# A minibinder against a Bacteroidota ankyrin repeat protein, variant by variant

The starting design is an 87-residue minibinder with five helices, spread across the largely helical surface of an ankyrin repeat domain-containing protein from Bacteroidota. All structures and binding effects described here are computed predictions, not measurements.

Target sequence: MKKPQRSKIKPLNYPVKVLVAWGEAISGNQKIRDWLIKNGYPELGLFCFALRNKEDAREWLMKNGYPHLMALINGGEGNEEAIKWLDKYKFHVMARMAEAIDGNKLAMRWLIDHNYRLFAVLAQKMKVVKDEIEDDNQDPHKISKE

Starting design: MTVAEKFGKAYEEWKKTGMGLFDFMDAFMEKYGDEVPSDPNPEAANADEETVEEARKEIFEAAKDQPDTSGYTLKELIAIGYESAEQ

The two are predicted to dock like this:
């Protein structure tokens, strides 16, 4: 049985508490991630796994109607088609977040200057995750953290 | 069928093709996409420091009793979410 919020491709219009929770989950807080999954925001909890290259989470996002979140991840990984897609369909904040995740400092400043401060914080947290994964992939003796 | 359900089904069919992912996503949005603005609500996006800190305290308290799922597969975690929504 699908939850109602799974039925729409929508902007990131979450309450402050949910955005803060999403940031904590991105940074590795398992209990807050699980709270999101159980409390009507499974797309945000599973996003944390998809960001960390878990293919079954990426599949889940696509199957359940969250292509904009997949585009955010792909854009943050350097896929310019994803960023163009986000802008084309008016996901402009996510386009700037993806650019910021990929290291674009002007995009990070754009978010701050246009009063999307919490999304700048989220993009930075996502960037930390992607940077850690890149560092781990260059060191075969390290164990990837979950 | 909702737009999200249509997307999921179209995605399963797309996987059988050689089409580029974003060509597929573009085609879907041209046919079924929602025209509403998608940028987030500025009030939530720019909440003051006190509001953010109170929200943080609330979510830490709300989540403190979640069990340890460090050994769970993703399938098991997804199942928990569906079970909670159905209860």
């Amino acid at each position: 049985m699908k939850k109602p919020q799974r039925s729409k491709i929508k902007p990131l219009n979450y309450p402050v508490k949910v955005l803060v929770a999403w940031g904590e989950a991105i940074s590795g807080n398992q209990k807050i991630r699980d709270w999101l999954i159980k409390n009507g925001y499974p797309e945000l909890g599973l996003f944390c796994f998809a960001l960390r290259n878990k293919e079954d989470a990426r599949e889940w996002l696509m199957k359940n109607g969250y292509p904009h979140l997949m585009a955010l991840i792909n854009g943050g990984e350097g896929n310019e088609e994803a960023i163009k897609w986000l802008d084309k369909y008016k996901f402009h904040v996510m386009a700037r977040m993806a650019e910021a995740i990929d290291g674009n400092k002007l995009a990070m400043r754009w978010l701050i200057d246009h009063n999307y401060r919490l999304f700048a914080v989220l993009a930075q947290k996502m960037k930390v995750v992607k940077d850690e994964i890149e560092d781990d992939n260059q060191d075969p003796h390290k164990i990837s953290k979950e | 069928m909702t737009v999200a359900e249509k997307f999921g089904k179209a995605y399963e069919e797309w996987k059988k093709t050689g089409m580029g992912l974003f060509d597929f996503m573009d085609a879907f949005m041209e046919k079924y996409g929602d025209e509403v603005p998608s940028d987030p609500n500025p009030e939530a996006a720019n909440a003051d420091e006190e509001t953010v800190e109170e929200a943080r305290k609330e979510i830490f308290e709300a989540a403190k009793d979640q069990p340890d799922t460090s050994g769970y597969t993703l399938k098991e975690l997804i199942a928990i979410g569906y079970e909670s929504a159905e209860q």

Binder helix 1 lies against target Met62 and Lys63, and helix 2 against target Trp85 and Tyr89. A loop and the short helix 3 reach target Tyr116 and Phe119. Helix 4 runs past target Val20 and Trp35, while helix 5 meets target Leu46, Phe49 and Trp60.

Each variant makes replacements in the parent sequence, meaning the best binder design so far.

## Pro40 to Ala and Tyr82 to Asp

What happens when a loop proline and a helix 5 tyrosine both shrink? Pro40 nestles among target Leu12, Val93, Tyr116 and Phe119, while Tyr82 only grazes target Trp60 and Asn64.

The calculation favors the pair, and both enter the parent sequence. Ala40 keeps just a faint contact with target Pro11, but Asp82 forms a hydrogen bond to target Trp60. That bond may outweigh the lost packing, though neither replacement is tested alone.

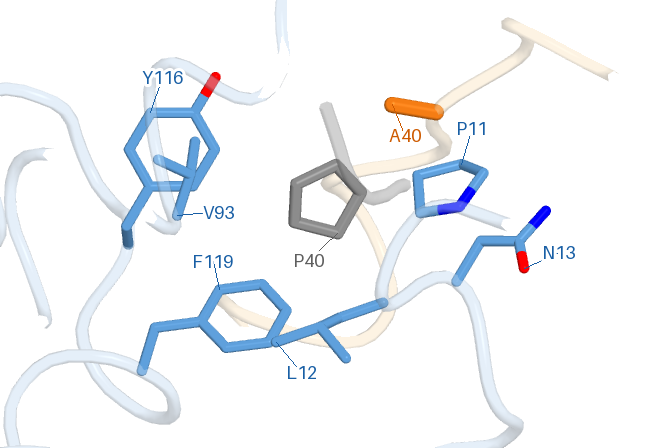
Pro40 to Ala, with the old side chain gray, the new one orange, and target residues including Pro11, Val93 and Tyr116 blue. Throughout, dashed lines are the polar contacts of just the one model drawn; the text follows the consensus of the predictions, so the two can differ.

## Glu49 to Gln, Pro67 to Ala and Leu74 to Val

Can Leu74, which rests on target Phe49 and Lys54, be shortened alongside two peripheral changes? Glu49 and Pro67 merely brush target Arg117 and Lys38, respectively.

This variant is disfavored. Gln49 and Ala67 have no lasting partners, and Val74 keeps target Phe49 while trading Lys54 for Asp56. Valine's shorter reach and lower helix propensity may contribute.

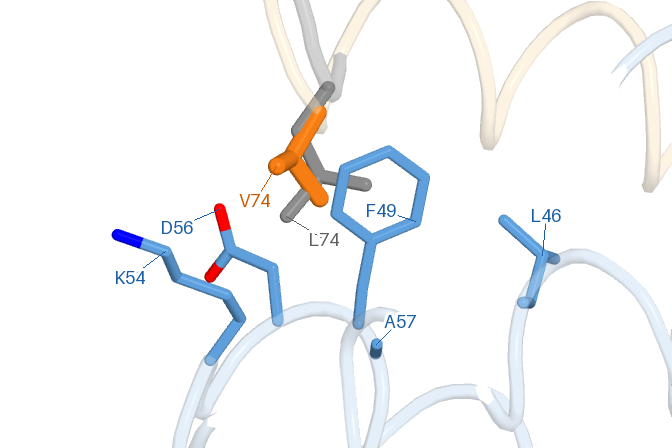
Leu74 to Val beside target Phe49, Lys54 and Asp56.

## Phe22 to Tyr

What does a hydroxyl do for Phe22, whose ring sits among target Ala71, Asn74, Glu81, Ala82 and Trp85?

It is favored by the calculation, so Tyr22 is carried forward. The ring stays in its pocket and now hydrogen-bonds to target Asn74. The likely benefit is a satisfied polar partner with the aromatic packing preserved.

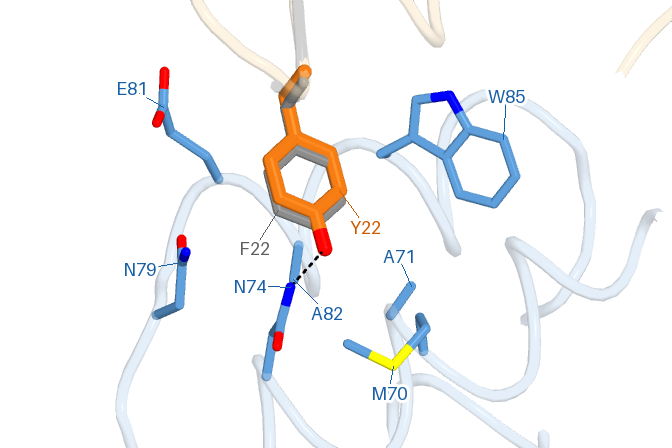
Phe22 to Tyr among target Ala71, Asn74, Glu81 and Trp85.

## Gly81 to Lys

How does a long, charged side chain fare at Gly81, a helix 5 position in light contact with target Ile37, Pro42 and Trp60?

The calculation disfavors it. Lys81 leans on target Pro42, while binder Leu74 loses target Lys54. Fitting lysine into this mostly nonpolar spot may shift the helix.

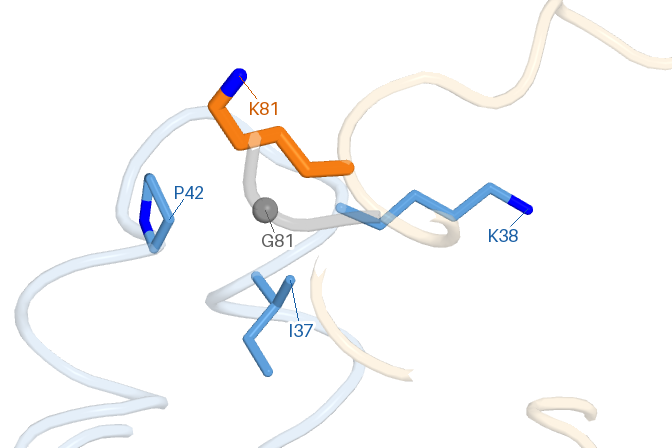
Gly81 to Lys near target Ile37, Lys38 and Pro42.

## Phe7 to Met, Asp26 to Gln and Ile78 to Val

What if three helices change together? Phe7 covers target Met62, Gly65 and Pro67, and Ile78 meets target Leu46 and Asp56. Asp26 has a salt bridge to target Lys88 and hydrogen bonds to target Tyr89.

The combination is disfavored. Met7 keeps the same neighbors and Val78 touches target Leu46 and Trp60, but Gln26 retains only a backbone hydrogen bond to target Tyr89. The missing salt bridge is one plausible cost.

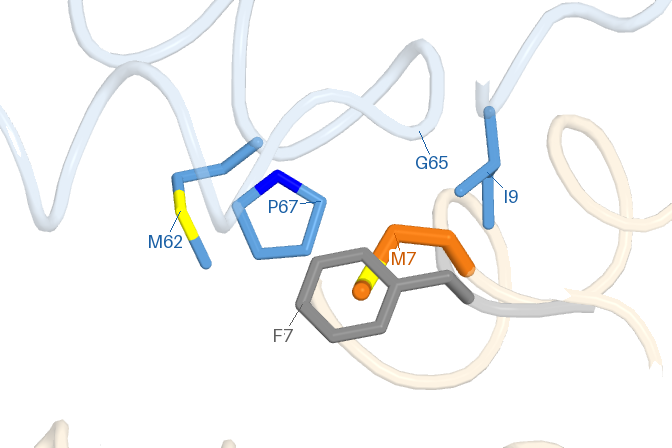
Phe7 to Met against target Met62, Gly65 and Pro67.

## Val3 to Pro, Ala44 to Leu and Ala62 to Leu

How do a new proline and two larger side chains sit? Val3, Ala44 and Ala62 touch target Ile9, Phe119 and Trp35, respectively.

The parent sequence is favored over this variant. Pro3 hardly reaches target Ile9, Leu44 switches to target Val16, and Leu62 stays on target Trp35. Binder Ala40 also loses target Tyr116, so the nearby leucine may be disturbing the loop.

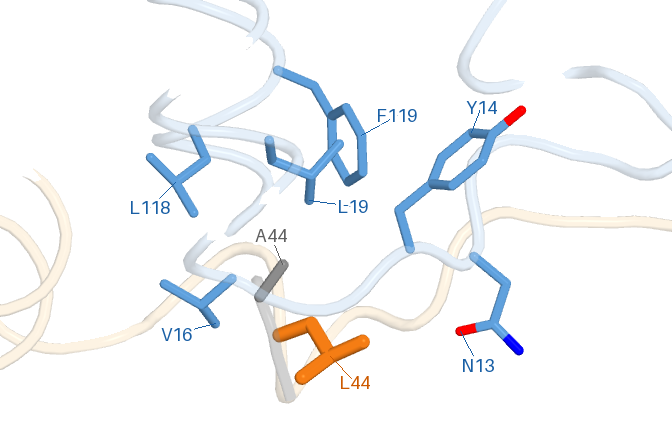
Ala44 to Leu with target Tyr14, Val16 and Phe119.

## Ala55 to Thr and Gly81 to Leu

What comes of adding uncharged bulk to helices 4 and 5? Ala55 lies against target Lys17 and Val20, and Gly81 skims target Ile37, Pro42 and Trp60.

The calculation strongly disfavors this pair. Thr55 keeps its partners and Leu81 engages target Ile37, Pro42, Leu46 and Trp60, yet binder Ile59 and Ala62 both lose target Trp35. Either larger side chain could be pushing helix 4 out of place.

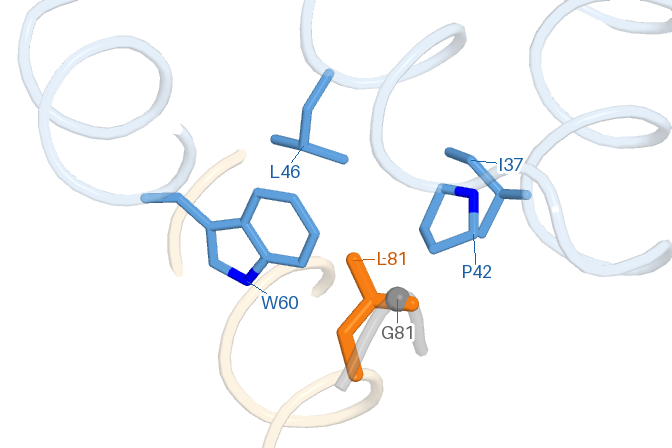
Gly81 to Leu amid target Ile37, Pro42, Leu46 and Trp60.

## Ala47 to Val

Does it matter if loop residue Ala47, which touches target Val16, becomes branched?

The calculation finds little difference, and the parent sequence keeps alanine. Val47 holds the same contact and adds a backbone hydrogen bond to target Arg117, while binder Asp39 loses its bond to the backbone of target His92. Gains and losses may cancel.

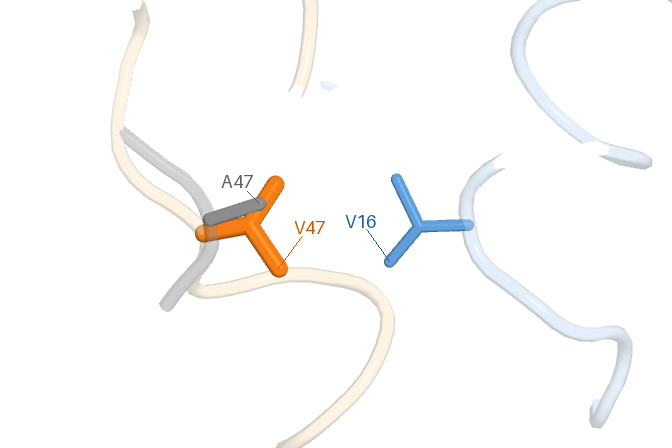
Ala47 to Val next to target Val16.

## Met25 to Leu

Is leucine interchangeable with Met25, which fits against target Pro67 and Trp85?

The swap is disfavored. Leu25 has the same partners, so the contacts do not explain the result. Perhaps the flexible, unbranched methionine follows this surface more closely.

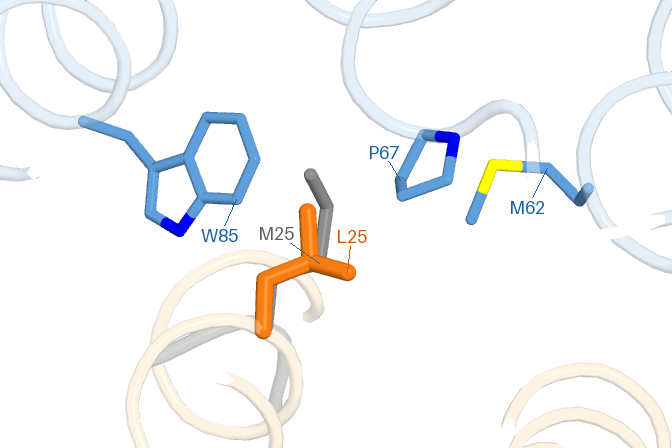
Met25 to Leu beside target Met62, Pro67 and Trp85.

## Gly8 to Glu

What does a negative charge do at Gly8, which just skirts target Met62 and Lys63?

Here the calculation favors keeping glycine. Glu8 reaches target Lys63 without making a salt bridge, while binder Glu12 loses its packing against that lysine and binder Phe7 loses target Gly65. The added side chain appears to crowd its neighbors.

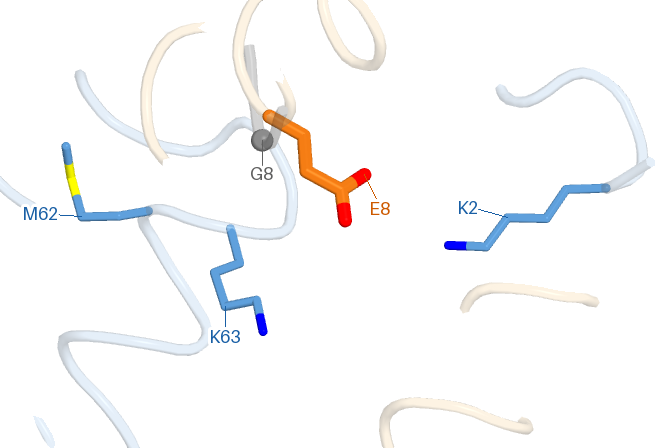
Gly8 to Glu near target Met62 and Lys63.

## Glu49 to Asn

Does the charge on Glu49 count, given its glancing contact with target Arg117?

The variant is neither favored nor disfavored, and Glu49 stays. Asn49 makes no consistent target contact, which suggests that this position contributes little to the interface.

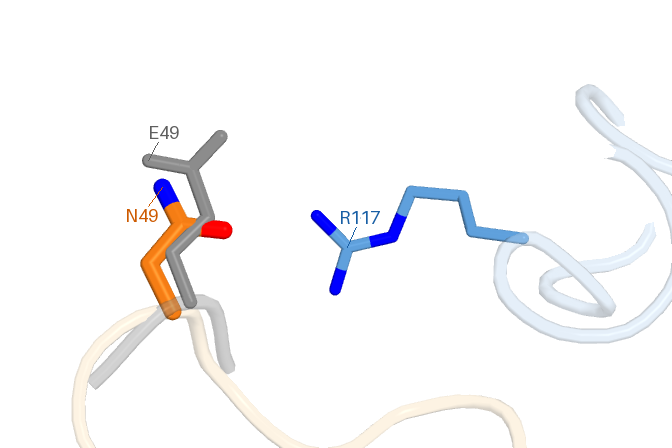
Glu49 to Asn, shown with target Arg117.

## Glu49 to Tyr, Arg56 to Ser and Phe60 to Ile

How does helix 4 respond to a broader change? Glu49 is only loosely near target Arg117, but Arg56 lies on target Val20 and forms a salt bridge with target Glu24. Phe60 covers target Glu24 and Ile32.

The set is disfavored by the calculation. Tyr49 finds no stable partner, and Ser56 and Ile60 scarcely reach target Val20 and Ile32, respectively. Losing the salt bridge and the aromatic packing together is the likely cost.

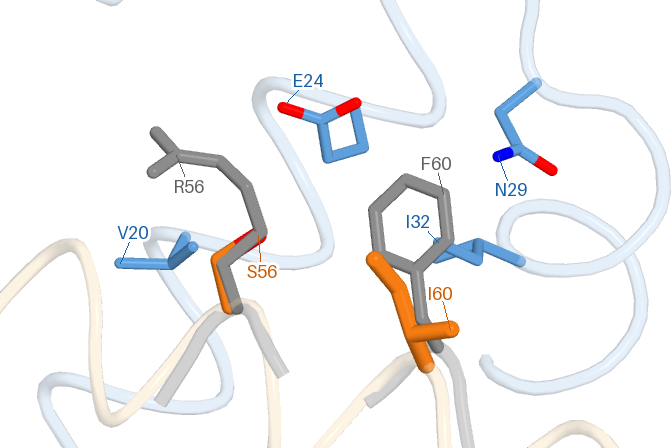
Phe60 to Ile and Arg56 to Ser facing target Val20, Glu24 and Ile32.

## Phe7 to Tyr, Glu49 to Gln and Phe60 to Met

What about closer chemical relatives? Phe7 sits on target Met62, Gly65 and Pro67, Glu49 grazes target Arg117, and Phe60 meets target Glu24 and Ile32.

The calculation disfavors the trio. Each new residue keeps its predecessor's partners, but binder Tyr11 loses its hydrogen bond and packing with target Glu59. Helix 1 may shift to admit the hydroxyl, although no single cause can be assigned.

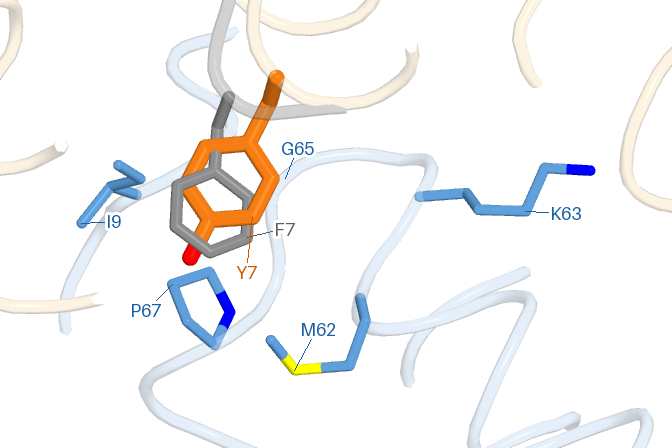
Phe7 to Tyr with target Met62, Lys63, Gly65 and Pro67.

## Ala40 to Pro, Leu77 to His and Ala85 to Leu

What happens when proline returns to the loop and helix 5 changes too? Ala40 now touches target Val93, Tyr116 and Phe119. Leu77 contacts target Asp34, Ile37 and Phe49, while Ala85 only brushes target Pro42.

This variant is favored and becomes the parent sequence. Pro40 adds target Leu12, His77 keeps only target Phe49, and Leu85 spreads over target Pro42, Trp60 and Asn64. Fuller packing at the loop and the helix end probably helps, but the credit belongs to the set.

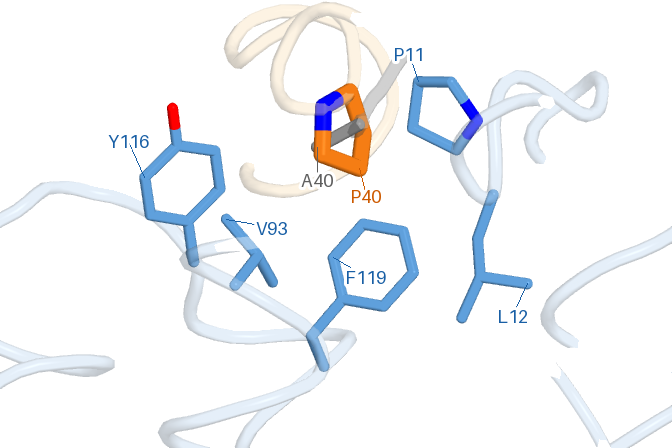
Ala40 to Pro among target Leu12, Val93, Tyr116 and Phe119.

## Ala4 to Met and Ala63 to Leu

Does enlarging two interface alanines change the prediction? Ala4 touches target Lys8, and Ala63 sits among target Lys31, Ile32 and Trp35.

The result is about level, so neither replacement is kept. Met4 extends to target Arg6, Gly65 and Tyr66, and Leu63 keeps the same neighbors. However, binder Ile59 loses target Trp35 and binder Phe60 loses target Glu24, possibly offsetting the gains.

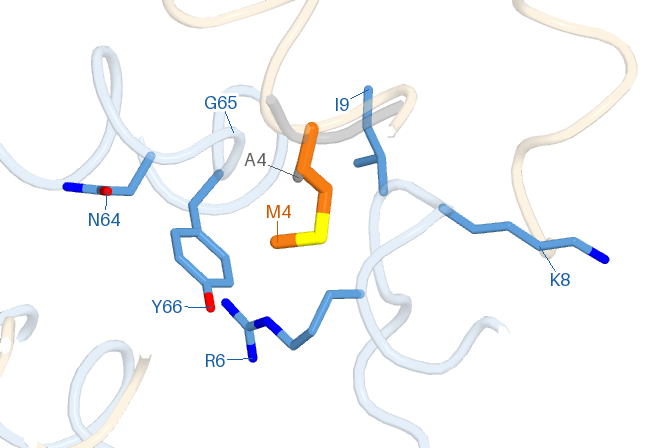
Ala4 to Met near target Arg6, Lys8, Gly65 and Tyr66.

## Glu35 to Arg, Ala47 to Lys and Lys75 to Leu

What follows from rearranging charges around the rim? Glu35 lightly contacts target Ser7 and Lys10, Ala47 rests on target Val16, and Lys75 grazes target Asp56.

The calculation disfavors the rearrangement. Arg35 and Leu75 have no regular partners, while Lys47 keeps target Val16 and adds a backbone hydrogen bond to target Arg117. Extra positive charge may be a poor match for these basic surroundings.

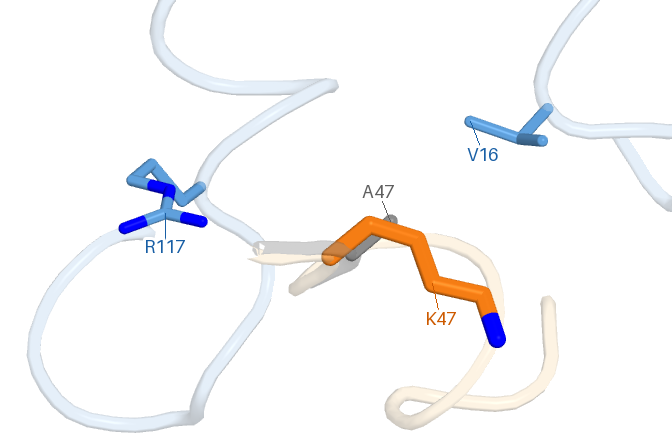
Ala47 to Lys beside target Val16 and Arg117.

## Glu12 to Gln, Asp48 to Tyr and Asp82 to Ile

How does the binder fare with three fewer acidic residues? Glu12 forms a salt bridge with target Lys63 but lies near the like-charged target Glu59. Asp48 has no persistent contact, and Asp82 hydrogen-bonds to target Trp60.

It is strongly disfavored. Gln12 still touches target Lys63 without the salt bridge, while Tyr48 and Ile82 only skim target Arg117 and Trp60, respectively. The lost polar interactions are a likely explanation, though their shares are unknown.

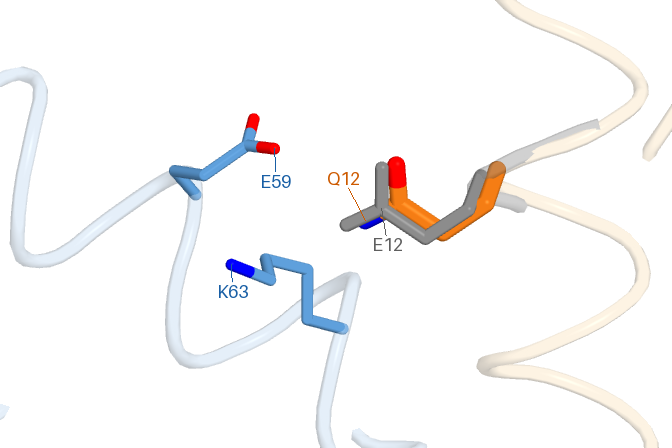
Glu12 to Gln with target Glu59 and Lys63.

## Phe7 to Leu and Ala63 to Leu

Does leucine suit both sites? Phe7 lies over target Met62, Gly65 and Pro67, and Ala63 faces target Lys31, Ile32 and Trp35.

The calculation favors the parent sequence. Leu63 keeps its partners, but Leu7 loses target Met62, and binder Tyr11 loses its hydrogen bond to target Glu59. Because Leu63 also appears in a neutral variant, suspicion falls on the missing ring, without proof.

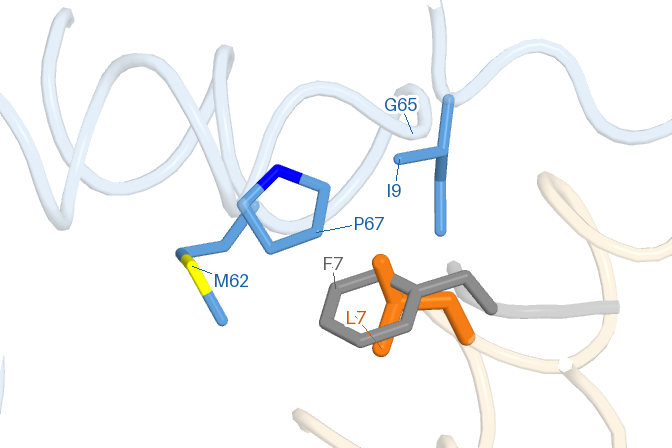
Phe7 to Leu near target Met62, Gly65 and Pro67.

## Ala45 to Val and Leu74 to Phe

What do larger nonpolar residues do in helices 3 and 5? Ala45 tucks against target Tyr116 and Phe119 and shares a backbone hydrogen bond with target Leu118. Leu74 meets target Phe49, Lys54 and Asp56.

The pair is disfavored. Phe74 adds target Leu46 and Ala57, but Val45 retains only target Tyr116. Valine may hold the backbones too far apart to bond, outweighing any benefit from the ring.

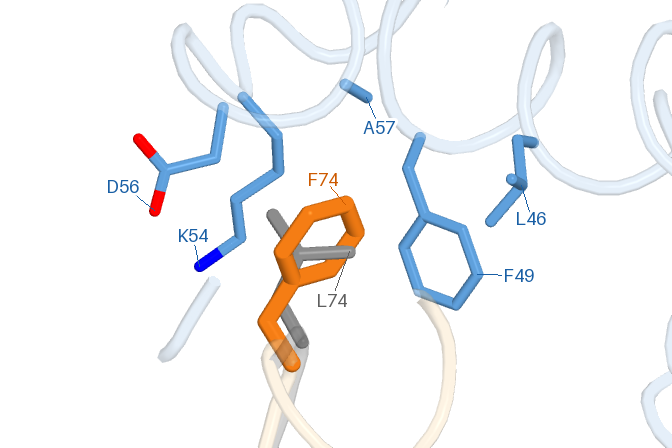
Leu74 to Phe among target Leu46, Phe49, Lys54, Asp56 and Ala57.

## The final design: Tyr22, His77, Asp82 and Leu85

The best design overall: MTVAEKFGKAYEEWKKTGMGLYDFMDAFMEKYGDEVPSDPNPEAANADEETVEEARKEIFEAAKDQPDTSGYTLKEHIAIGDESLEQ

It differs from the start by Phe22 to Tyr, Leu77 to His, Tyr82 to Asp and Ala85 to Leu, with proline back at position 40. The calculation strongly favors it over the starting design and predicts its interface with confidence.

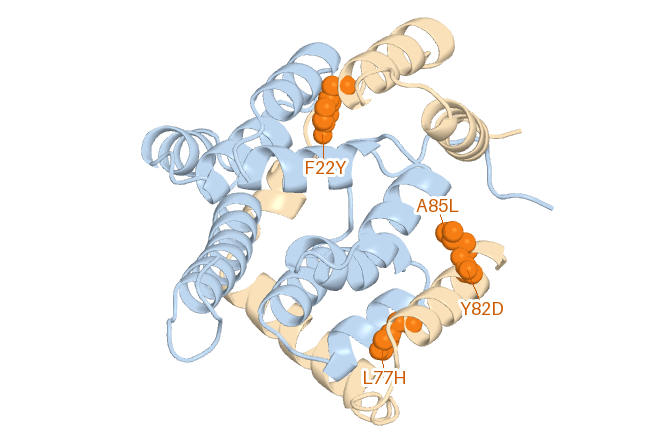
The whole final complex, with the target pale blue, the binder pale orange, and side chains that differ from the start as orange spheres.

## What this target wants from a binder

The predictions favor close nonpolar packing supported by well-placed polar groups. The clearest case is binder Tyr22, with its ring against target Trp85 and a hydrogen bond to target Asn74. Single replacements also support methionine over leucine at binder position 25, and glycine over the charged residues tried at 8 and 81.

Evidence from combined replacements is less direct. It favors keeping phenylalanine at binder positions 7 and 60, a small alanine at 45 and leucine at 74. Binder Pro40 and Leu85 belong to a favored set and cover nonpolar patches around target Tyr116 and Pro42. The predictions also favor preserving the salt bridges from binder Glu12, Asp26 and Arg56 to target Lys63, Lys88 and Glu24, respectively, and the hydrogen bond from binder Asp82 to target Trp60.

They argue against added positive charge near the target's basic residues, and against bulk where the helices already lie close, especially at binder positions 55 and 81 together. In these models, a larger side chain often gains contacts of its own while its neighbors lose theirs, so the fit has to be judged across the whole interface.